A nanobody against the UPF0102 protein SAMEA3545284_00886

The starting design was a 124-residue nanobody that lay across a strand of its target, the UPF0102 protein SAMEA3545284_00886 from Bacillota, and reached the helices nearby. Every structure and binding effect described here was computed, not measured.

Target sequence: MNNIRFGRVGEDAAVMLLEAQGYEILDRNYKCSCGEIDIIAVKDAEISFVEVKTRKNSIYGRPCEAVDHRKQRHIRDAAICYLRDVCKRQCVFRRMHFDVIEIVMEHIIDSF

Starting nanobody: QVQLQESGGGLVQAGGSLRLSCAASEHTSSIRQVGWFRQAPGKEREFVAAIFRKSGFTYYADSVKGRFTISRDNAKRTQYLQMSSLKPEDTAVYYCAAGSGYHRLIGPSQADYWGQGTQVTVSS

Here is the predicted structure of the unmutated complex.
Amino acid sequence: MNNIRFGRVGEDAAVMLLEAQGYEILDRNYKCSCGEIDIIAVKDAEISFVEVKTRKNSIYGRPCEAVDHRKQRHIRDAAICYLRDVCKRQCVFRRMHFDVIEIVMEHIIDSF
Amino acid sequence: QVQLQESGGGLVQAGGSLRLSCAASEHTSSIRQVGWFRQAPGKEREFVAAIFRKSGFTYYADSVKGRFTISRDNAKRTQYLQMSSLKPEDTAVYYCAAGSGYHRLIGPSQADYWGQGTQVTVSS
Repeated sequence: MNNIRFGRVGEDAAVMLLEAQGYEILDRNYKCSCGEIDIIAVKDAEISFVEVKTRKNSIYGRPCEAVDHRKQRHIRDAAICYLRDVCKRQCVFRRMHFDVIEIVMEHIIDSF
Repeated sequence: QVQLQESGGGLVQAGGSLRLSCAASEHTSSIRQVGWFRQAPGKEREFVAAIFRKSGFTYYADSVKGRFTISRDNAKRTQYLQMSSLKPEDTAVYYCAAGSGYHRLIGPSQADYWGQGTQVTVSS
């Protein structure tokens, strides 16, 4: 499975997790000229802009801790695009969240 | 199998109002969005408005923003399109649509279920 397909499996898992937590998914893979957002979801009139990170379980090093500042800026800019272009000033949310979901997956072959 | 039934179409004078209704034959947990498309003679079917069933979040095509309002009544399995300030260019067959995907219901390929359509004619 190449890195693109591995990341898509992680995104699908993140969608399932969000739905199990009571979120409704508004869009996936939203792109605009200034950035992109993996998942846009809503719960209790609060909108969440979610970055999904998919990692294999690795003994070396720690999992990714945070989205770097450049990526954070692109995500915030894409959120502005979403609110401007999709909501068109007709949407009211109590709060906005910028979340990260980290999915760690490993296939252990011959494990016994 | 979900079946969608539109009603409320008709002939109306420019500046007038109509309310379209779309009833679903049964609930299905997989339907996440419901909405409306329209098709004028000689044109492609275009997105009009959509609403998420759970949250009630709505979004609209630019051409109808501020004039049309979509709503839903989950208990009656029904969605409504309130059309106001109607213009002759709003004349079209209006189709109820439903989608189960995780993308916005803005293209026909995103819809899994369609109604038969109801004619709206706006006379000048």

Residues are numbered sequentially along each chain, not by an antibody scheme. The binder's CDR2 covered target Glu24 and Leu26, while CDR3 met target Asp27 and Arg28. Binder Arg32, in CDR1, formed a salt bridge with target Glu19, and framework Asp62 formed another with target Lys88. Each variant was made from the best design so far, called the parent.

The first variant combined Tyr59Phe and Tyr102Asn. Tyr59 had grazed target Val86, while Tyr102 had rested against target Val15, Glu19, Ile25 and Arg28 and hydrogen-bonded to Glu19. Under these substitutions, predicted affinity moved downward. Phe59 only brushed target Gln90. Asn102 added a hydrogen bond to Arg28 but lost Val15 and Glu19, probably being too short to span the site.

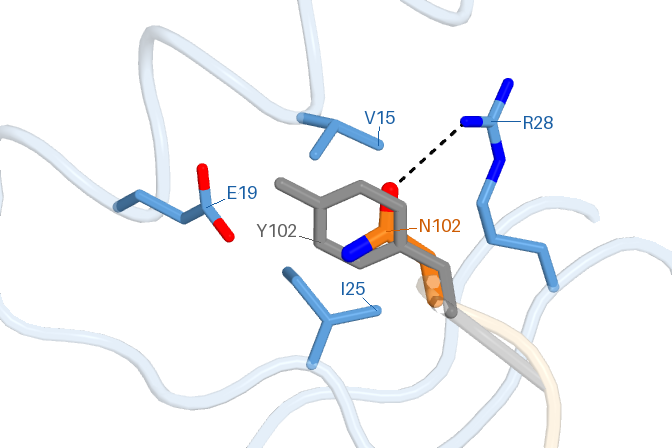
Tyr102Asn beside target Val15, Glu19, Ile25 and Arg28, with the old side chain gray, the new one orange and target residues blue. Dashes in these pictures mark polar contacts in a single prediction; the text follows the consensus of the predictions, so the two can differ.

Phe52Met and Phe57Ile replaced two CDR2 rings, the first lying on target Glu24 and Leu26, the second on target Leu26, Cys87, Cys91 and Phe93. Bearing both, the binder was predicted to bind more strongly, and it became the parent. Met52 kept the same partners, while Ile57 exchanged Cys87 for target Val42. A branched aliphatic chain may fit this hydrophobic patch better, though neither substitution was tested alone.

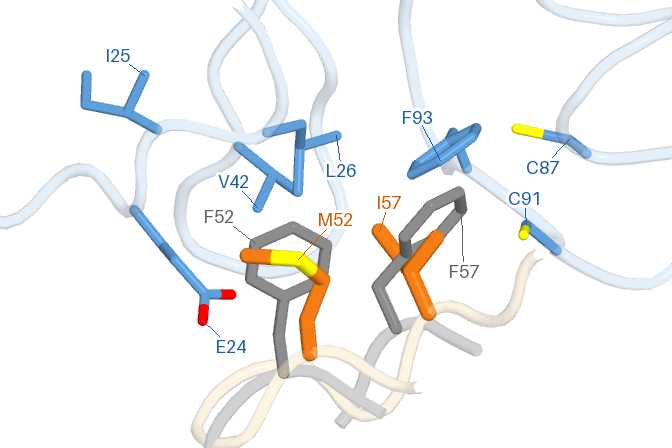
Phe57Ile and Phe52Met with target Glu24, Leu26, Val42 and Phe93.

Tyr59Trp came with Tyr102Phe. In this parent, Tyr59 touched target Val86 and hydrogen-bonded to the backbone of target Leu26, and Tyr102 sat as before. The modelled complex held together less tightly than the parent's. Both new rings kept their packing, but the hydrogen bonds to target Leu26 and Glu19 disappeared, along with some neighboring contacts. The tyrosine hydroxyls may therefore have mattered.

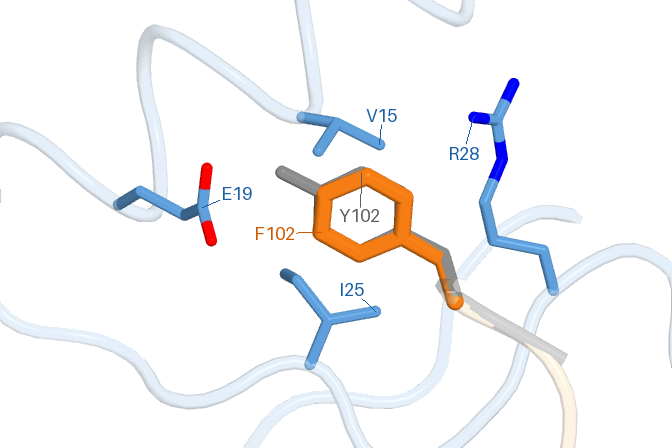
Tyr102Phe among target Val15, Glu19, Ile25 and Arg28.

His103Asn and Arg104Pro altered CDR3, where His103 hydrogen-bonded to the backbone of target Arg28, and Arg104 made a salt bridge with target Asp27 and touched target Tyr30 and Val86. In the predictions, the pair appeared to boost binding and was carried forward. Asn103 kept the backbone bond and added a hydrogen bond to Asp27, perhaps outweighing the losses at Pro104, which merely leaned on Asp27.

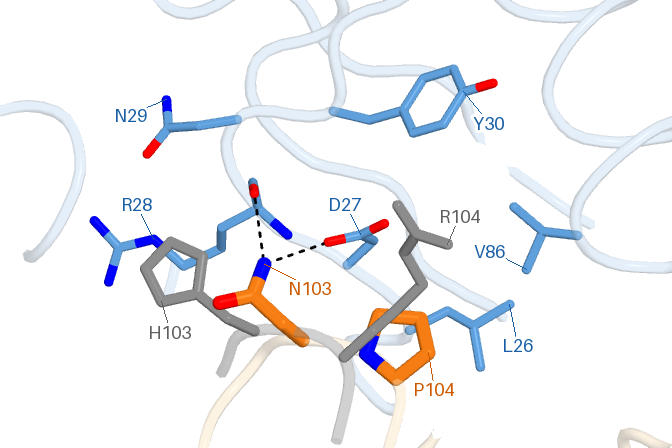
Arg104Pro and His103Asn near target Asp27, Arg28, Tyr30 and Val86.

Met52Phe, Pro104Arg and Gln110Leu followed. Met52 had touched target Glu24 and Leu26, Pro104 had touched target Asp27, and Gln110 had no stable partner. Predicted binding afterward was about the same, so the parent stayed. Phe52 kept those neighbors, Arg104 regained its salt bridge and Leu110 remained unengaged. Unless opposing effects cancelled, neither methionine nor proline was essential.

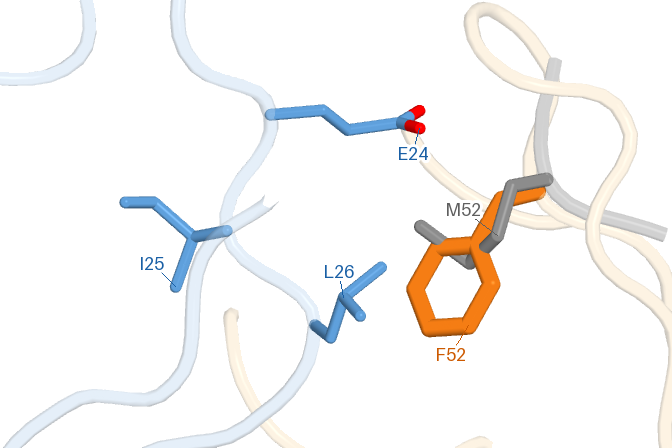
Met52Phe against target Glu24, Ile25 and Leu26.

Ile57Tyr and Tyr59Ile changed the isoleucine lying on target Leu26, Val42 and Phe93, and the tyrosine that now hydrogen-bonded to target Tyr82 beside Val86. With these substitutions, computed affinity fell sharply. The binder could not be placed reliably, so no contacts were available to explain the drop.

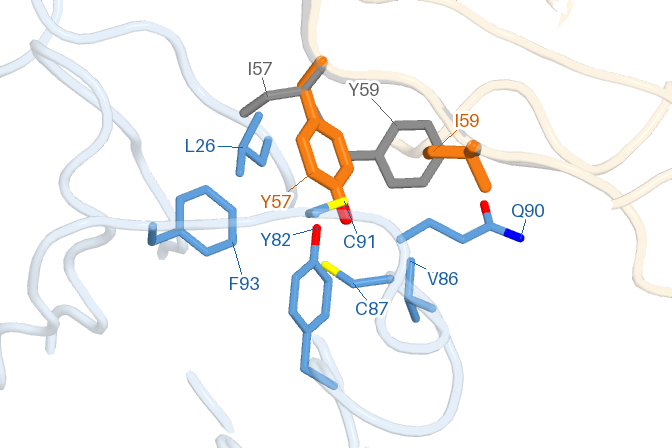
Ile57Tyr and Tyr59Ile laid onto the parent's pose, near target Leu26, Tyr82, Val86 and Phe93.

Tyr102His, Asn103Thr and Pro104Gly rewrote the CDR3 segment that held target Glu19, Asp27 and Arg28. Carrying all three, the binder was expected to bind far less strongly. His102 still hydrogen-bonded to Glu19 and the Gly104 backbone bonded to Asp27, but Thr103 lost the asparagine's hydrogen bonds. That loss, and a loop loosened by glycine, may have contributed.

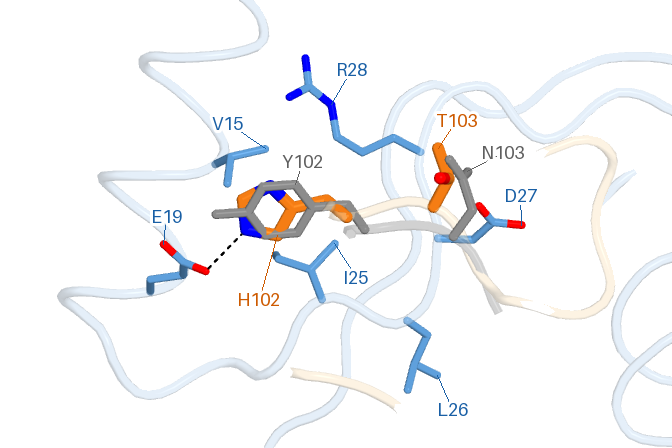
Tyr102His and Asn103Thr with target Glu19, Ile25, Asp27 and Arg28.

Arg32Phe, Ser55Asp and Tyr102Leu replaced both partners of target Glu19 and a CDR2 serine hydrogen-bonded to target Glu24. The complex was predicted to be much less tight than the parent's, and its arrangement was uncertain. Plausibly, Glu19 was left without polar partners while the new aspartate repelled Glu24.

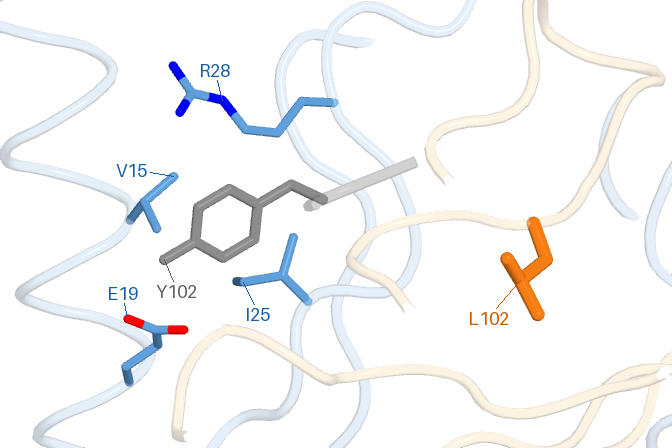
Tyr102Leu laid onto the parent's pose, beside target Val15, Glu19, Ile25 and Arg28.

Tyr59Val and Pro104Val were made where the tyrosine met target Tyr82 and Val86 and the proline met target Asp27. In the calculations, they appeared to compromise binding severely. Both valines touched Val86, and Val104 kept Asp27, but the hydrogen bond to Tyr82 was gone. So modest a change in contacts did not readily explain so large a loss.

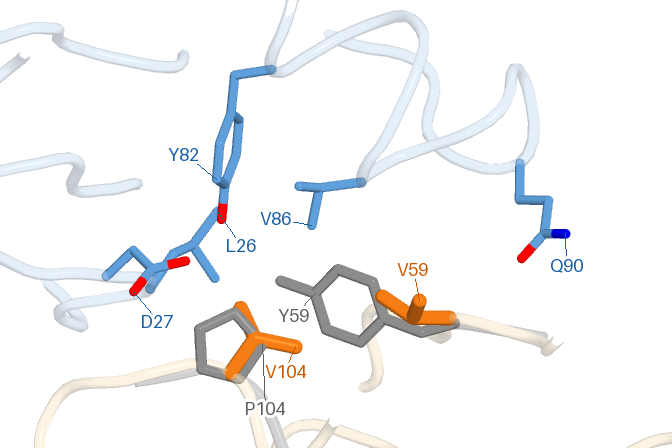
Pro104Val and Tyr59Val near target Asp27, Tyr82 and Val86.

Arg32Leu and Asn103Lys exchanged the arginine paired with target Glu19 and the asparagine bonded to target Asp27 and Arg28. Predicted binding after these substitutions was much weaker. Lys103 formed a salt bridge with Asp27 and kept the bond to the Arg28 backbone, whereas Leu32 only skimmed target Glu24. The missing bridge to Glu19 seemed the likelier cause.

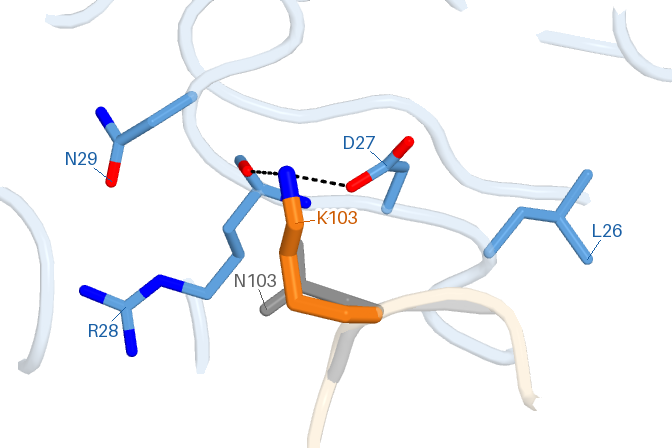
Asn103Lys beside target Leu26, Asp27, Arg28 and Asn29.

Tyr102Pro, Asn103Tyr and Pro104Ile again changed the segment running from target Val15 and Glu19 to Asp27. Under this combination, modelled affinity dropped steeply. Ile104 stayed on Asp27, but Pro102 reached neither Val15 nor Glu19, and Tyr103 lay against target Arg28 without hydrogen bonding. Packing apparently could not replace the polar contacts.

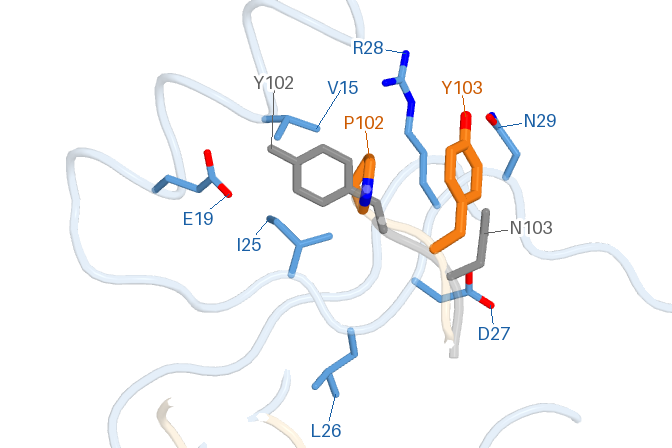
Tyr102Pro and Asn103Tyr with target Val15, Glu19, Asp27 and Arg28.

Lys54Arg, Ile57Phe and Asn103Leu came together. Lys54 had hydrogen-bonded to target Gly22 and Glu24, Ile57 had occupied the hydrophobic patch, and Asn103 had held target Asp27 and Arg28. So substituted, the binder was predicted to bind less strongly. It shifted on the target, and Phe57 found a broader hydrophobic surface, but Arg54 lost Gly22 and Leu103 made no hydrogen bonds. The salt bridges to target Glu19 and Lys88 also broke, suggesting that the added packing cost too much elsewhere.

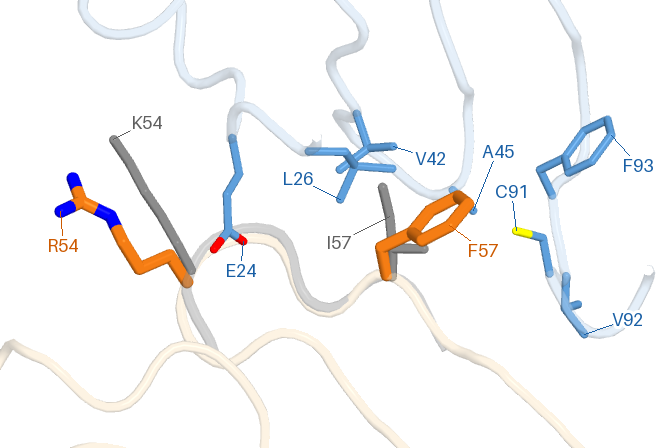
Ile57Phe and Lys54Arg, with the parent laid onto the new pose, near target Glu24, Leu26, Val42 and Phe93.

Tyr59His, Tyr102His and Asn103Met replaced hydrogen-bond partners of target Tyr82, Glu19 and Asp27, respectively. The computed complex was far less tight than the parent's. No dependable placement emerged, so disruption of those bonds remained only a possible explanation.

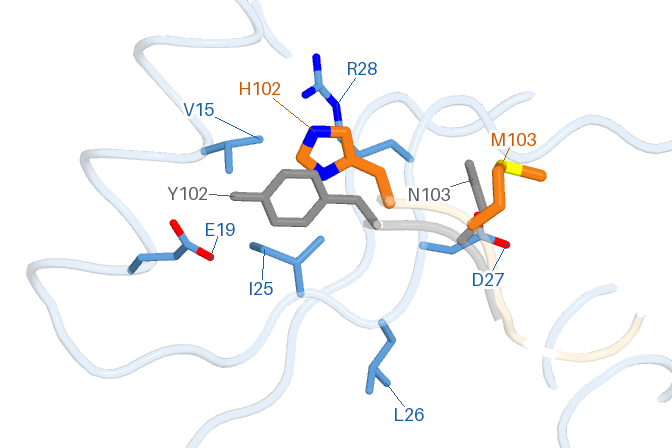
Tyr102His and Asn103Met laid onto the parent's pose, beside target Glu19, Asp27 and Arg28.

Met52His, Pro104Arg and Asp112Asn involved the methionine on target Glu24 and Leu26, the proline on target Asp27, and a CDR3 aspartate without lasting target contact. According to the predictions, the set appeared to boost binding, and this variant became the parent. His52 kept the methionine's partners and Asn112 stayed unengaged. Arg104 made a salt bridge and a backbone hydrogen bond to Asp27 and reached target Tyr30 and Val86, while binder Tyr102 lost its backbone bond to target Arg28. The arginine may have helped, but its earlier return in other company had brought no gain, so it could not take sole credit.

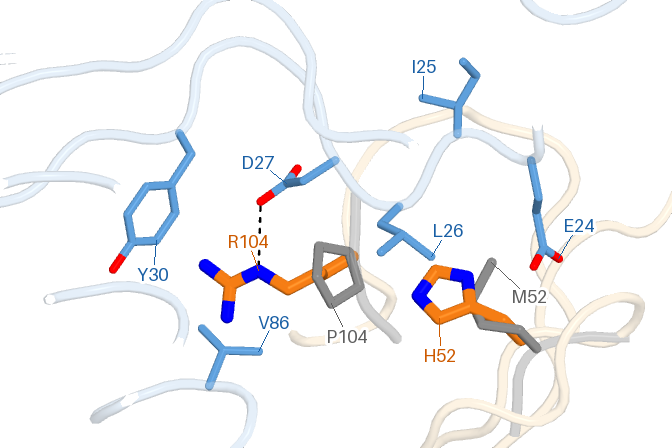
Pro104Arg and Met52His with target Glu24, Leu26, Asp27, Tyr30 and Val86.

Arg53Leu and Tyr102Asp changed a CDR2 arginine that grazed target Glu24 and the tyrosine bonded to target Glu19. Binding afterward was predicted to be weaker. Leu53 remained peripheral. Asp102 gained a salt bridge with target Arg28, but lost target Val15 and put a negative charge beside Glu19, which probably repelled it.

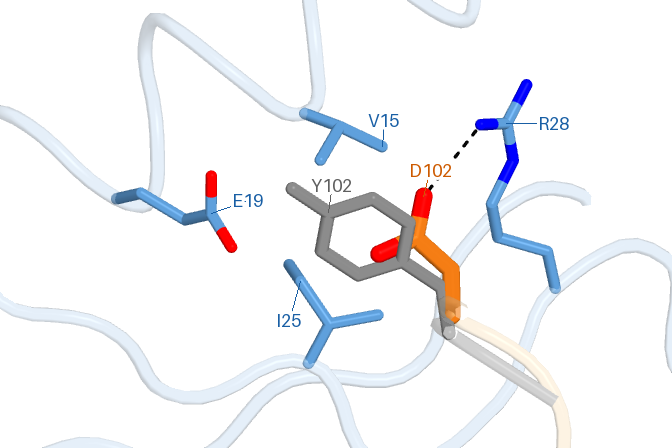
Tyr102Asp among target Val15, Glu19, Ile25 and Arg28.

Arg32Tyr and Ser55Leu replaced the salt-bridge partner of target Glu19 and a hydrogen-bond partner of target Glu24. Under this pair, expected affinity moved far downward. The model settled on no trustworthy arrangement, although losing favorable partners for both carboxylates would be a reasonable cause.

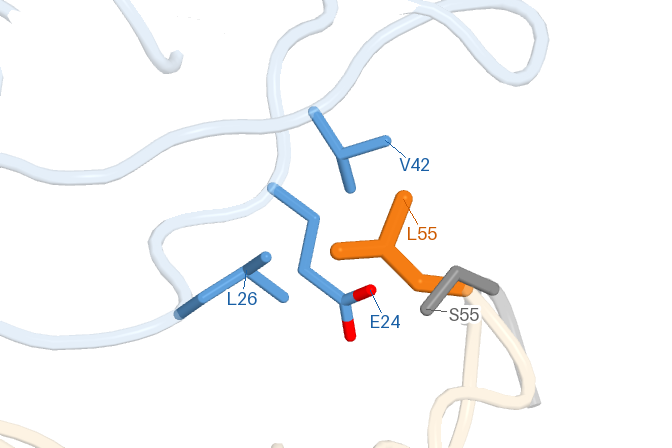
Ser55Leu laid onto the parent's pose, near target Glu24, Leu26 and Val42.

His52Phe and Ile57Phe put the original rings where histidine touched target Glu24 and Leu26 and isoleucine touched target Leu26, Val42 and Phe93. Bearing them, the binder bound less strongly in the prediction. Phe52 kept the same neighbors, while Phe57 traded Val42 for target Cys87 and Cys91. Since Phe52 had earlier appeared in a neutral variant, position 57 was the likelier source of the loss.

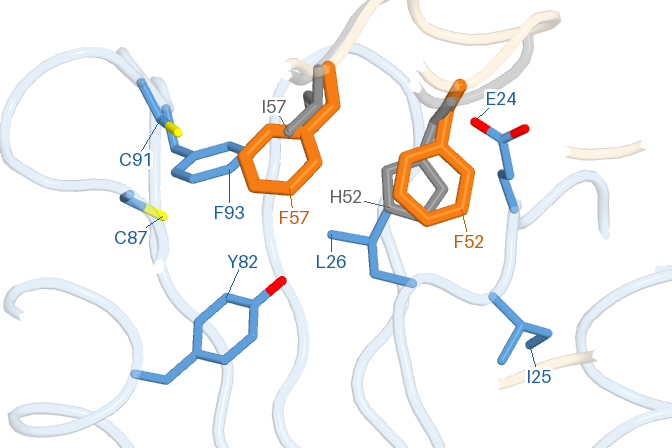
Ile57Phe and His52Phe with target Glu24, Leu26, Cys87, Cys91 and Phe93.

The best design overall was the one produced by Met52His, Pro104Arg and Asp112Asn. It differed from the start by Phe52His, Phe57Ile, His103Asn and Asp112Asn, and was predicted to bind far better, with a confidently modelled interface.

Final nanobody: QVQLQESGGGLVQAGGSLRLSCAASEHTSSIRQVGWFRQAPGKEREFVAAIHRKSGITYYADSVKGRFTISRDNAKRTQYLQMSSLKPEDTAVYYCAAGSGYNRLIGPSQANYWGQGTQVTVSS

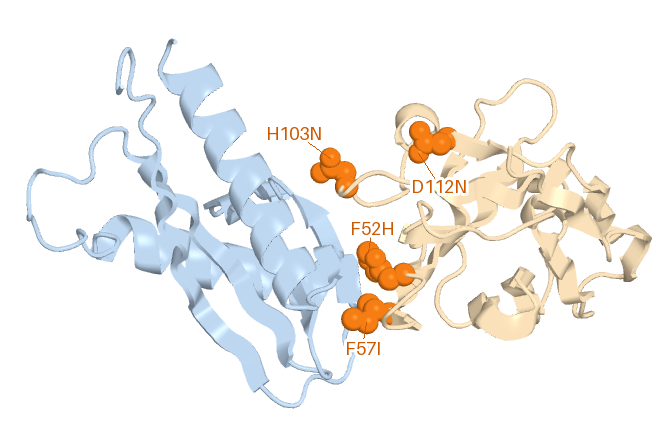
The final complex, with the target pale blue, the binder pale orange and side chains that differ from the start as orange spheres.

The predictions favored a binder that supplied polar partners to the target's acidic residues: Arg32 and Tyr102 for target Glu19, Lys54 and Ser55 for target Glu24, and Asn103 and Arg104 for target Asp27. Tyrosine seemed to suit position 102 by combining broad packing with a hydrogen bond. On the hydrophobic surface, the preferred designs placed a branched aliphatic residue, Ile57, on target Leu26, Val42 and Phe93, and kept Tyr59 on target Val86. Binder positions 52 and 104 allowed more variety. Because substitutions always came in groups, individual preferences remained inferences, but the predictions argued against replacing Arg32, Tyr59 or Tyr102, against rings at 57 or hydrophobic residues at 55 and 103, and against negative charge beside target Glu19 or Glu24.